# A minibinder against Sphingomonadales calpastatin

Target (calpastatin, possibly a single domain): MARLERFLDAQRRIYPQALAELRAGDKRSHWMWFIFPQIAGLGRSETARFYAIADLAEAREYLAHPVLGPRLEECTGAMLEWAGKRSAPAILGEVDALKFRSSMTLFEAAGGSERFARGIEAFCGNHRDARTLERIGGTPDASALES

Starting binder (75 residues): QPPYDLSPALRARIARYRERVIRLYERGVISEPIYALLLRILSGVERDEDGLDDFGFLEQQVEAIEREARERAAQ

Here is the predicted structure of the unmutated complex.
Amino acid sequence: MARLERFLDAQRRIYPQALAELRAGDKRSHWMWFIFPQIAGLGRSETARFYAIADLAEAREYLAHPVLGPRLEECTGAMLEWAGKRSAPAILGEVDALKFRSSMTLFEAAGGSERFARGIEAFCGNHRDARTLERIGGTPDASALES
Amino acid sequence: QPPYDLSPALRARIARYRERVIRLYERGVISEPIYALLLRILSGVERDEDGLDDFGFLEQQVEAIEREARERAAQ
Repeated sequence: MARLERFLDAQRRIYPQALAELRAGDKRSHWMWFIFPQIAGLGRSETARFYAIADLAEAREYLAHPVLGPRLEECTGAMLEWAGKRSAPAILGEVDALKFRSSMTLFEAAGGSERFARGIEAFCGNHRDARTLERIGGTPDASALES
Repeated sequence: QPPYDLSPALRARIARYRERVIRLYERGVISEPIYALLLRILSGVERDEDGLDDFGFLEQQVEAIEREARERAAQ
């Protein structure tokens, strides 16, 4: 809870706008790092490092969080409304489309709902992010990869 | 590697936002970790460490927080 506060702080005033932009199929403001978080080690910027998810355990905590988990599901669902209609680069931009794949890969591996796998299928050619899988693949608990 | 020059206008903008970030922290509106992050972003813009997205995030957050504070004061 306390270590996830950074996401609640970032989202508190901006979440409705981020969701509205996703529903419009056109990202216009700065929210990628904390709406679709990535595993640590992918981004170099201060913001990317600050909002990076440390490991699968933190990703699972994020999914179980009573506010953050439902919001991630909702934003992923808003993207899925565009499946077959607009590409992830058209909605998010080229760079953020790659972050979306990384985020969906992470939360699928953390045992999230089928929405994350559906997002990878619809927007990423069913290709998981190999860099994300490499960074979490040192986990000794194989059951985390099957959830 | 700033993709844009550190023009006088940009330097003035950075200085103005730094003052605003400090005030938000002094008023207790933002936490210490967020304060530290925002200060690192401001320093990084000056030193070629941050991209436009990081500064854009800072601007967006500061303006939203201040807008909320103004709305509360008007009630």

The site comprised a largely aromatic patch on the target (H30, W33, F34, F50 and Y51), an adjoining polar stretch (S45, E46 and T47), and a helix bearing D9, R12 and R13. The binder met it with helices 2 and 3. All structures and effects on binding were computed, not measured, and reflect how a structure prediction model judged the interface. Each mutant was compared with the parent, the best design up to that point. Swaps always refer to binder residues.

## Helices 2 and 3 across the site

P33->L/D54->H/E68->N ranked far lower than the starting design. In the parent, P33 had rested on target F50, D54 had hydrogen-bonded to target S45, T47 and the E46–T47 backbone, and E68 had formed salt bridges with target R12 and R13. The mutant could not be placed reliably. Removing both carboxylates was a plausible cause, though no swap was isolated.

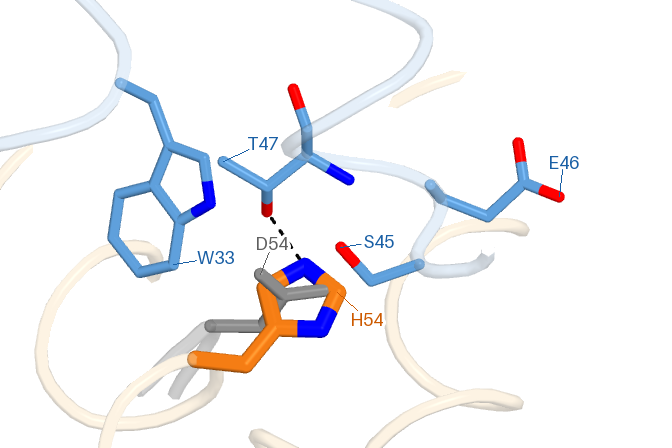
D54->H near target W33, S45, E46 and T47, with the old side chain gray, the new one orange and target residues blue. Only one of the repeated predictions is pictured each time, with dashes for its possible hydrogen bonds; the text follows the consensus of the predictions, so the two can differ.

F57->L was predicted to be harmful. The helix 3 phenylalanine had nestled among target W33, F34, T47 and Y51, and with leucine the binder's position became uncertain. A smaller, nonaromatic side chain probably filled this pocket less well.

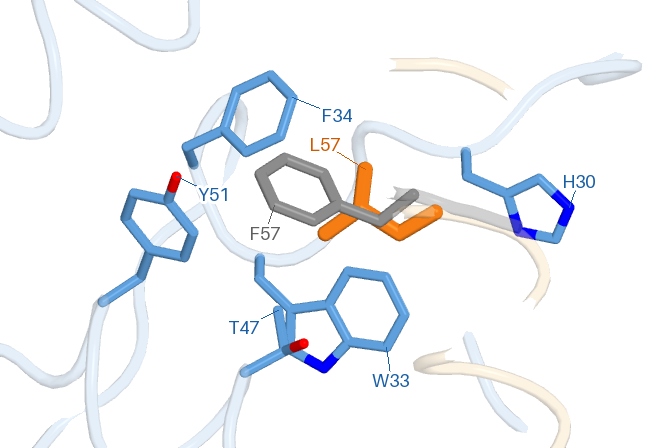
F57->L among target H30, W33, F34, T47 and Y51.

L37->V/R40->T/D53->T was predicted to destabilize the complex severely. On helix 2, L37 had lain against target E46, F50 and Y51, while R40 had paired with E46. On helix 3, D53 had met target W33. No dependable arrangement emerged, perhaps because the β-branched replacements had less reach and favor helices less.

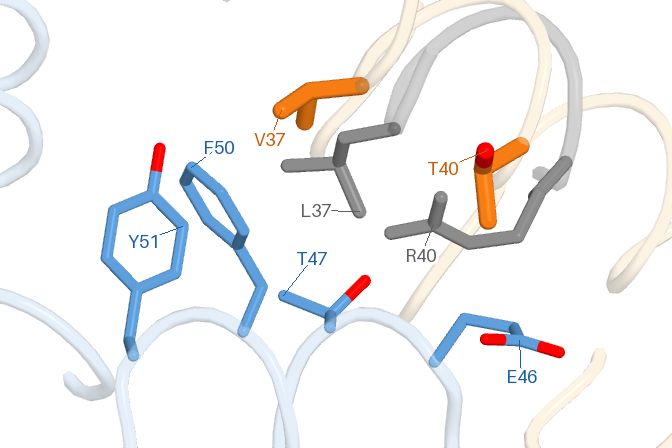
L37->V and R40->T beside target E46, T47, F50 and Y51.

P33->D/G56->N/Q60->R also ranked much lower. Besides replacing the proline at target F50, it altered both neighbors of target H30: G56, which had grazed it, and Q60, which had hydrogen-bonded to its backbone. The larger residues may have crowded that loop, but the model was too uncertain to show this.

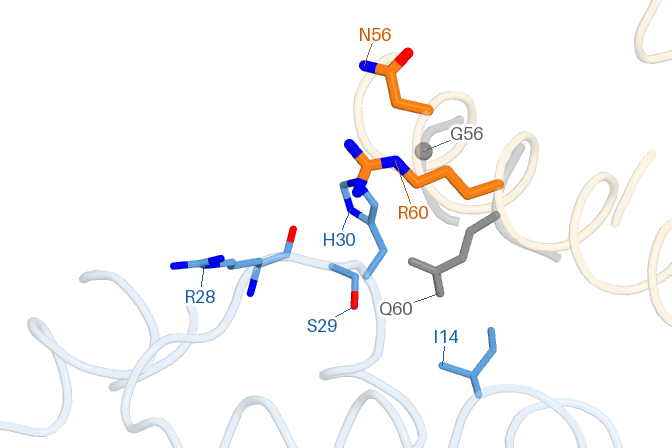
Q60->R and G56->N near target I14, R28, S29 and H30, with the mutant laid onto the parent's pose.

A large loss of stability was predicted for L37->E/A64->V/E68->Q, which had no well-defined binding mode. Glutamate put a negative charge where leucine had adjoined target E46 and F50. On helix 3, valine enlarged a residue touching target R13, and glutamine removed the charge paired with R12 and R13.

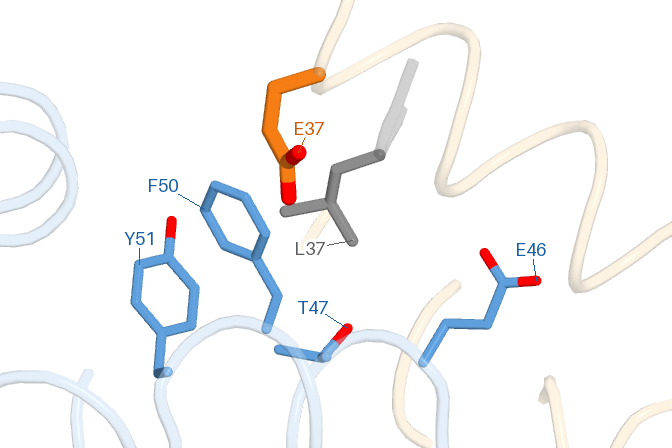
L37->E beside target E46, T47, F50 and Y51.

L37->E/D50->N/E68->R was predicted to be very harmful, and its placement was again unresolved. Binder D50 had made no lasting target contact. The other swaps invited repulsion, with E37 near target E46 and R68 near target R12 and R13.

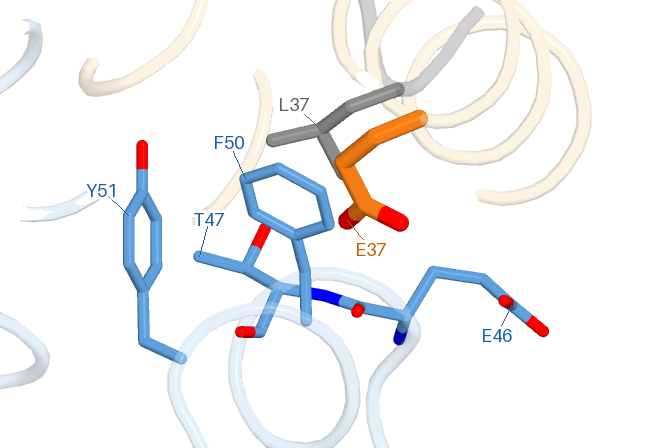
L37->E near target E46, T47, F50 and Y51.

## The periphery and the helix 2 face

S7->T/R23->A/Q61->M ranked higher and became the parent. Binder positions 7 (a loop) and 23 (helix 1) had no persistent target contact before or after. On helix 3, Q61 had brushed target A10 and I14, whereas methionine brushed Y51, and binder A64 eased away from target R13. These contacts did not explain the gain.

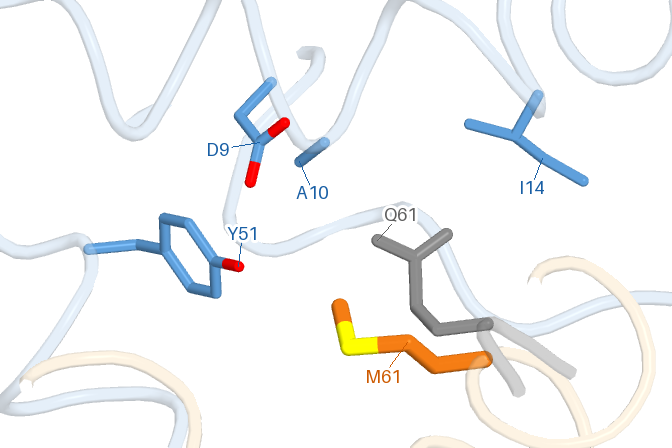
Q61->M near target D9, A10, I14 and Y51.

L37->E/R47->E/D53->A fell far below this new parent and could not be positioned with confidence. L37 had contacted target E46 and F50, binder R47 had skimmed E46, and D53 had met target W33. Introducing glutamates around the already acidic E46 was probably unfavorable.

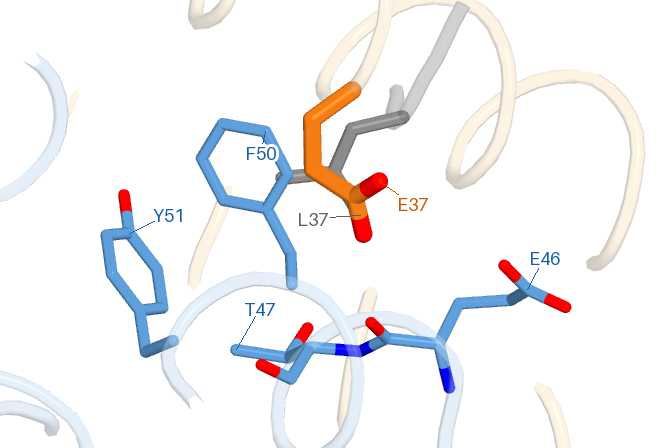
L37->E alongside target E46, T47, F50 and Y51.

R40->D/I41->Q/R72->E was predicted to be strongly destabilizing, leaving the binder's location in doubt. Aspartate reversed the charge that had paired with target E46, and glutamine replaced an isoleucine lightly touching E46 and T47. On helix 3, E72 removed a positive charge near target R12, but any benefit was evidently outweighed.

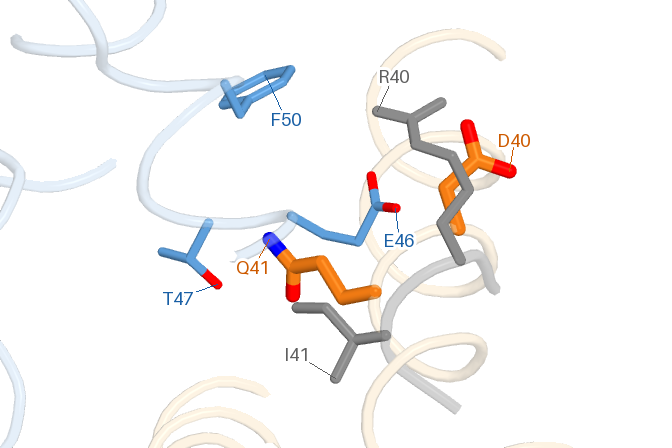
I41->Q and R40->D near target E46, T47 and F50, with the mutant laid onto the parent's pose.

L37->R/R40->N/E68->D ranked far lower. R37 kept the contact with target F50 but not E46, while N40 touched E46 without a salt bridge. The shorter D68 paired with target R13 but no longer R12. Binder I41 gained contact with E46, yet binder I34 and I65 lost theirs with target F50 and R13, respectively, suggesting a loosening across both helices.

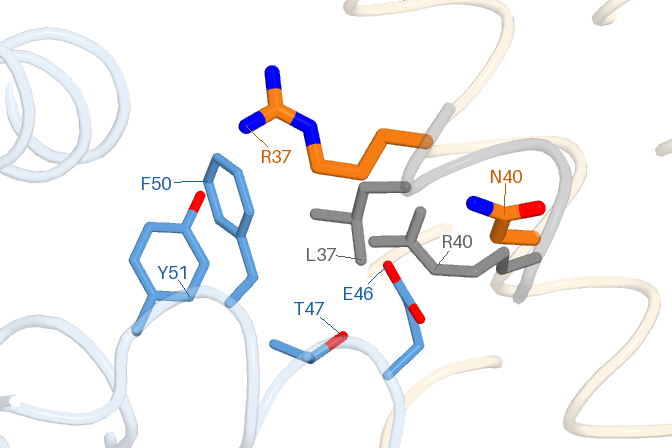
L37->R and R40->N beside target E46, T47, F50 and Y51.

## The rims at target H30 and D9

G56->A was predicted to be helpful and was carried forward. Glycine had only grazed target H30, whereas alanine sat against it. The added methyl group probably filled a small gap, and may also have steadied helix 3.

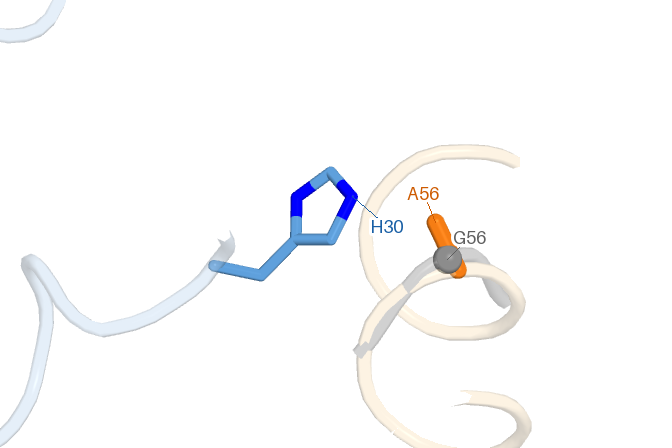
G56->A next to target H30.

I34->R was predicted to do considerable harm. This helix 2 residue gave up its contact with target F50 and formed a salt bridge with target D9. The ion pair apparently could not replace the hydrophobic packing.

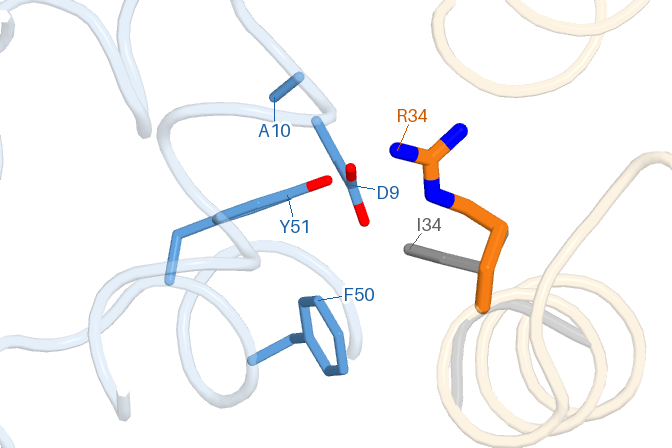
I34->R near target D9, A10, F50 and Y51.

I34->R/I41->V/A64->S ranked lower, although by less than I34->R alone. R34 again left target F50 for D9, now also hydrogen-bonding to its backbone, but approached the like-charged target R13. V41 and S64 kept their predecessors' faint contacts, and binder L37 gained contact with target Y51. Which companion swap softened the loss was unclear.

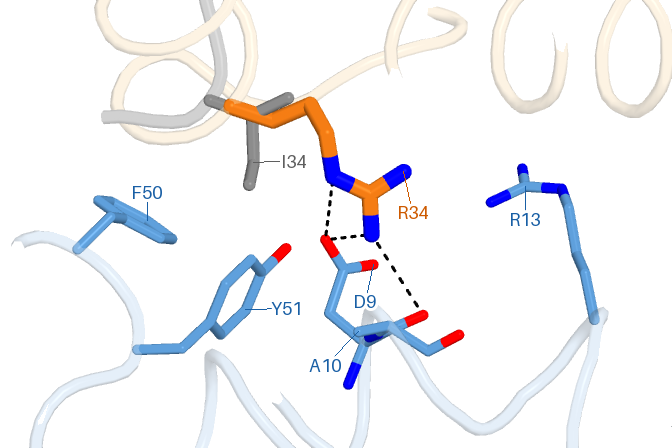
I34->R near target D9, A10, R13, F50 and Y51.

## The aromatic patch and its flanks

P33->E/D53->E/A64->G was predicted to stabilize the complex and became the parent. E33 preserved the contact with target F50, and G64, like alanine, only skimmed target R13. Whereas D53 had by now merely brushed target W33, the longer E53 lay against it, despite nearing the like-charged target D96. That extra reach may have helped, but was not tested alone.

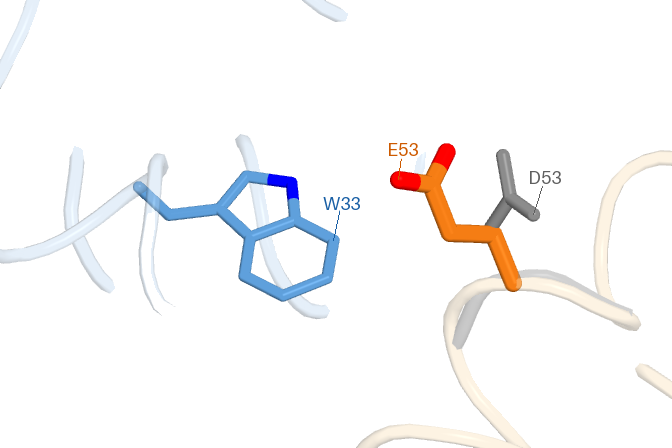
D53->E beside target W33.

Q1->S/E19->R/F57->Y was predicted to be harmless but offered no gain, so the parent was retained. Binder positions 1 and 19 stayed clear of the target. Y57 kept the phenylalanine's contacts with target H30, W33, F34, T47 and Y51 and added a hydrogen bond to Y51. Together with the leucine result, this suggested that the aromatic ring was what mattered.

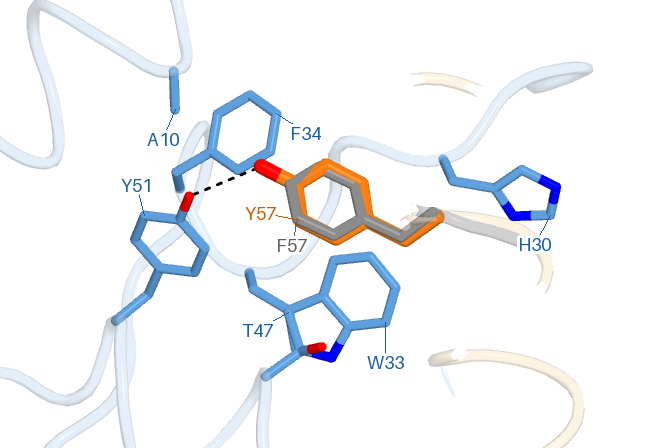
F57->Y among target A10, H30, W33, F34, T47 and Y51.

With I41->M/Q60->L/G64->K, the ranking dropped steeply and no credible complex was obtained. Leucine could not reproduce the hydrogen bond from Q60 to the target H30 backbone, and lysine put a positive charge near target R13. Methionine replaced a residue only lightly engaged with target E46 and T47.

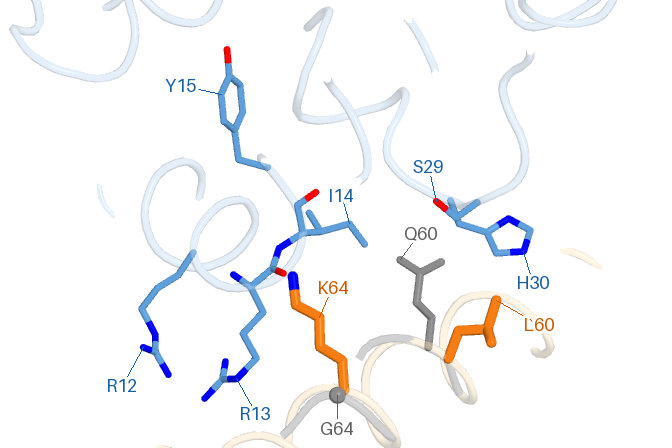
Q60->L and G64->K near target R12, R13, I14, S29 and H30, with the mutant laid onto the parent's pose.

E33->L/A56->H/I65->Q was predicted to be highly damaging. L33 still met target F50 and H56 still met target H30, but binder F57 lost its contact with H30, perhaps displaced by the bulkier histidine. On helix 3, I65 had leaned on target R13, whereas glutamine only brushed R12.

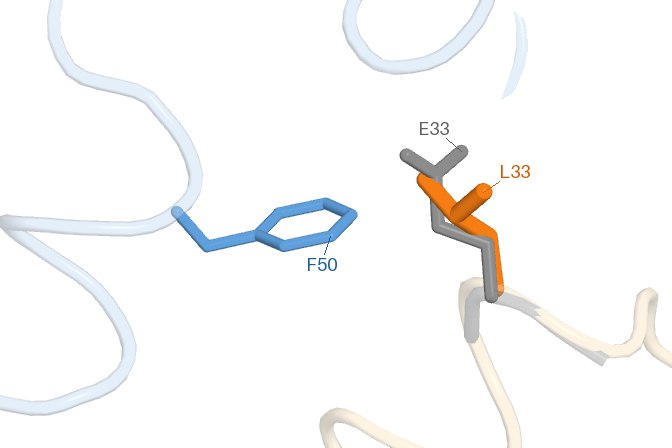
E33->L against target F50.

D54->F/G64->Q/I65->Q ranked far below the parent, without a trustworthy docking position. Phenylalanine could not accept the hydrogen bonds that D54 had received from target S45, E46 and T47. The glutamines also changed the surface facing target R13, so the loss could not be assigned to position 54 alone.

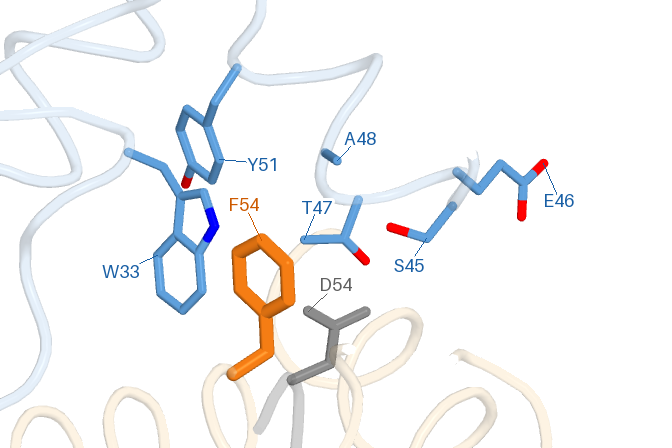
D54->F near target W33, S45, E46, T47, A48 and Y51.

## The interface as a whole

The best design carried S7->T/R23->A/P33->E/D53->E/G56->A/Q61->M/A64->G. It ranked far higher than the starting design, and its interface was predicted with confidence.

Final binder: QPPYDLTPALRARIARYRERVIALYERGVISEEIYALLLRILSGVERDEDGLEDFAFLEQMVEGIEREARERAAQ

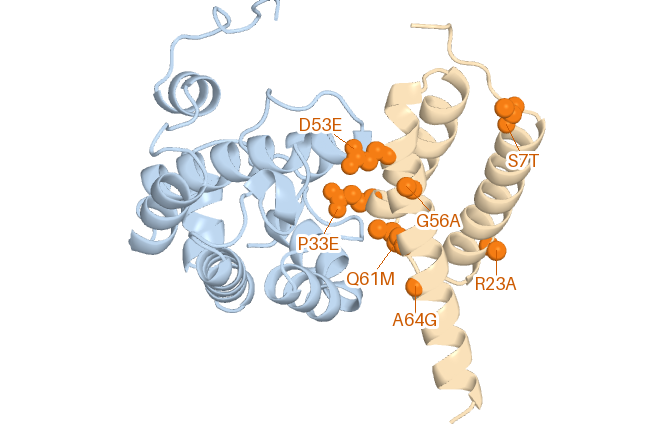
The final complex, with the target pale blue, the binder pale orange and side chains that differ from the start shown as orange spheres.

Single swaps gave the clearest guidance. The predictions favored an aromatic ring at binder position 57, in the pocket of target W33, F34, T47 and Y51, a hydrophobic isoleucine at 34 against target F50, and alanine over glycine at 56 beside target H30.

Combined swaps gave less certain support for the rest. The predictions favored keeping binder L37 against target E46 and F50, R40 paired with E46, and D54 hydrogen-bonded to the target S45–T47 stretch. They likewise favored binder Q60 at the target H30 backbone, I65 against target R13, and E68 paired with R12 and R13. Glutamates at binder 33 and 53, against target F50 and W33, and a small residue at 64 featured in the best design. The changes to avoid, by these predictions, were like charges facing target E46 or the R12–R13 pair, bulky residues at binder 56 or 64, and trading the hydrophobic contact with target F50 for a salt bridge to D9.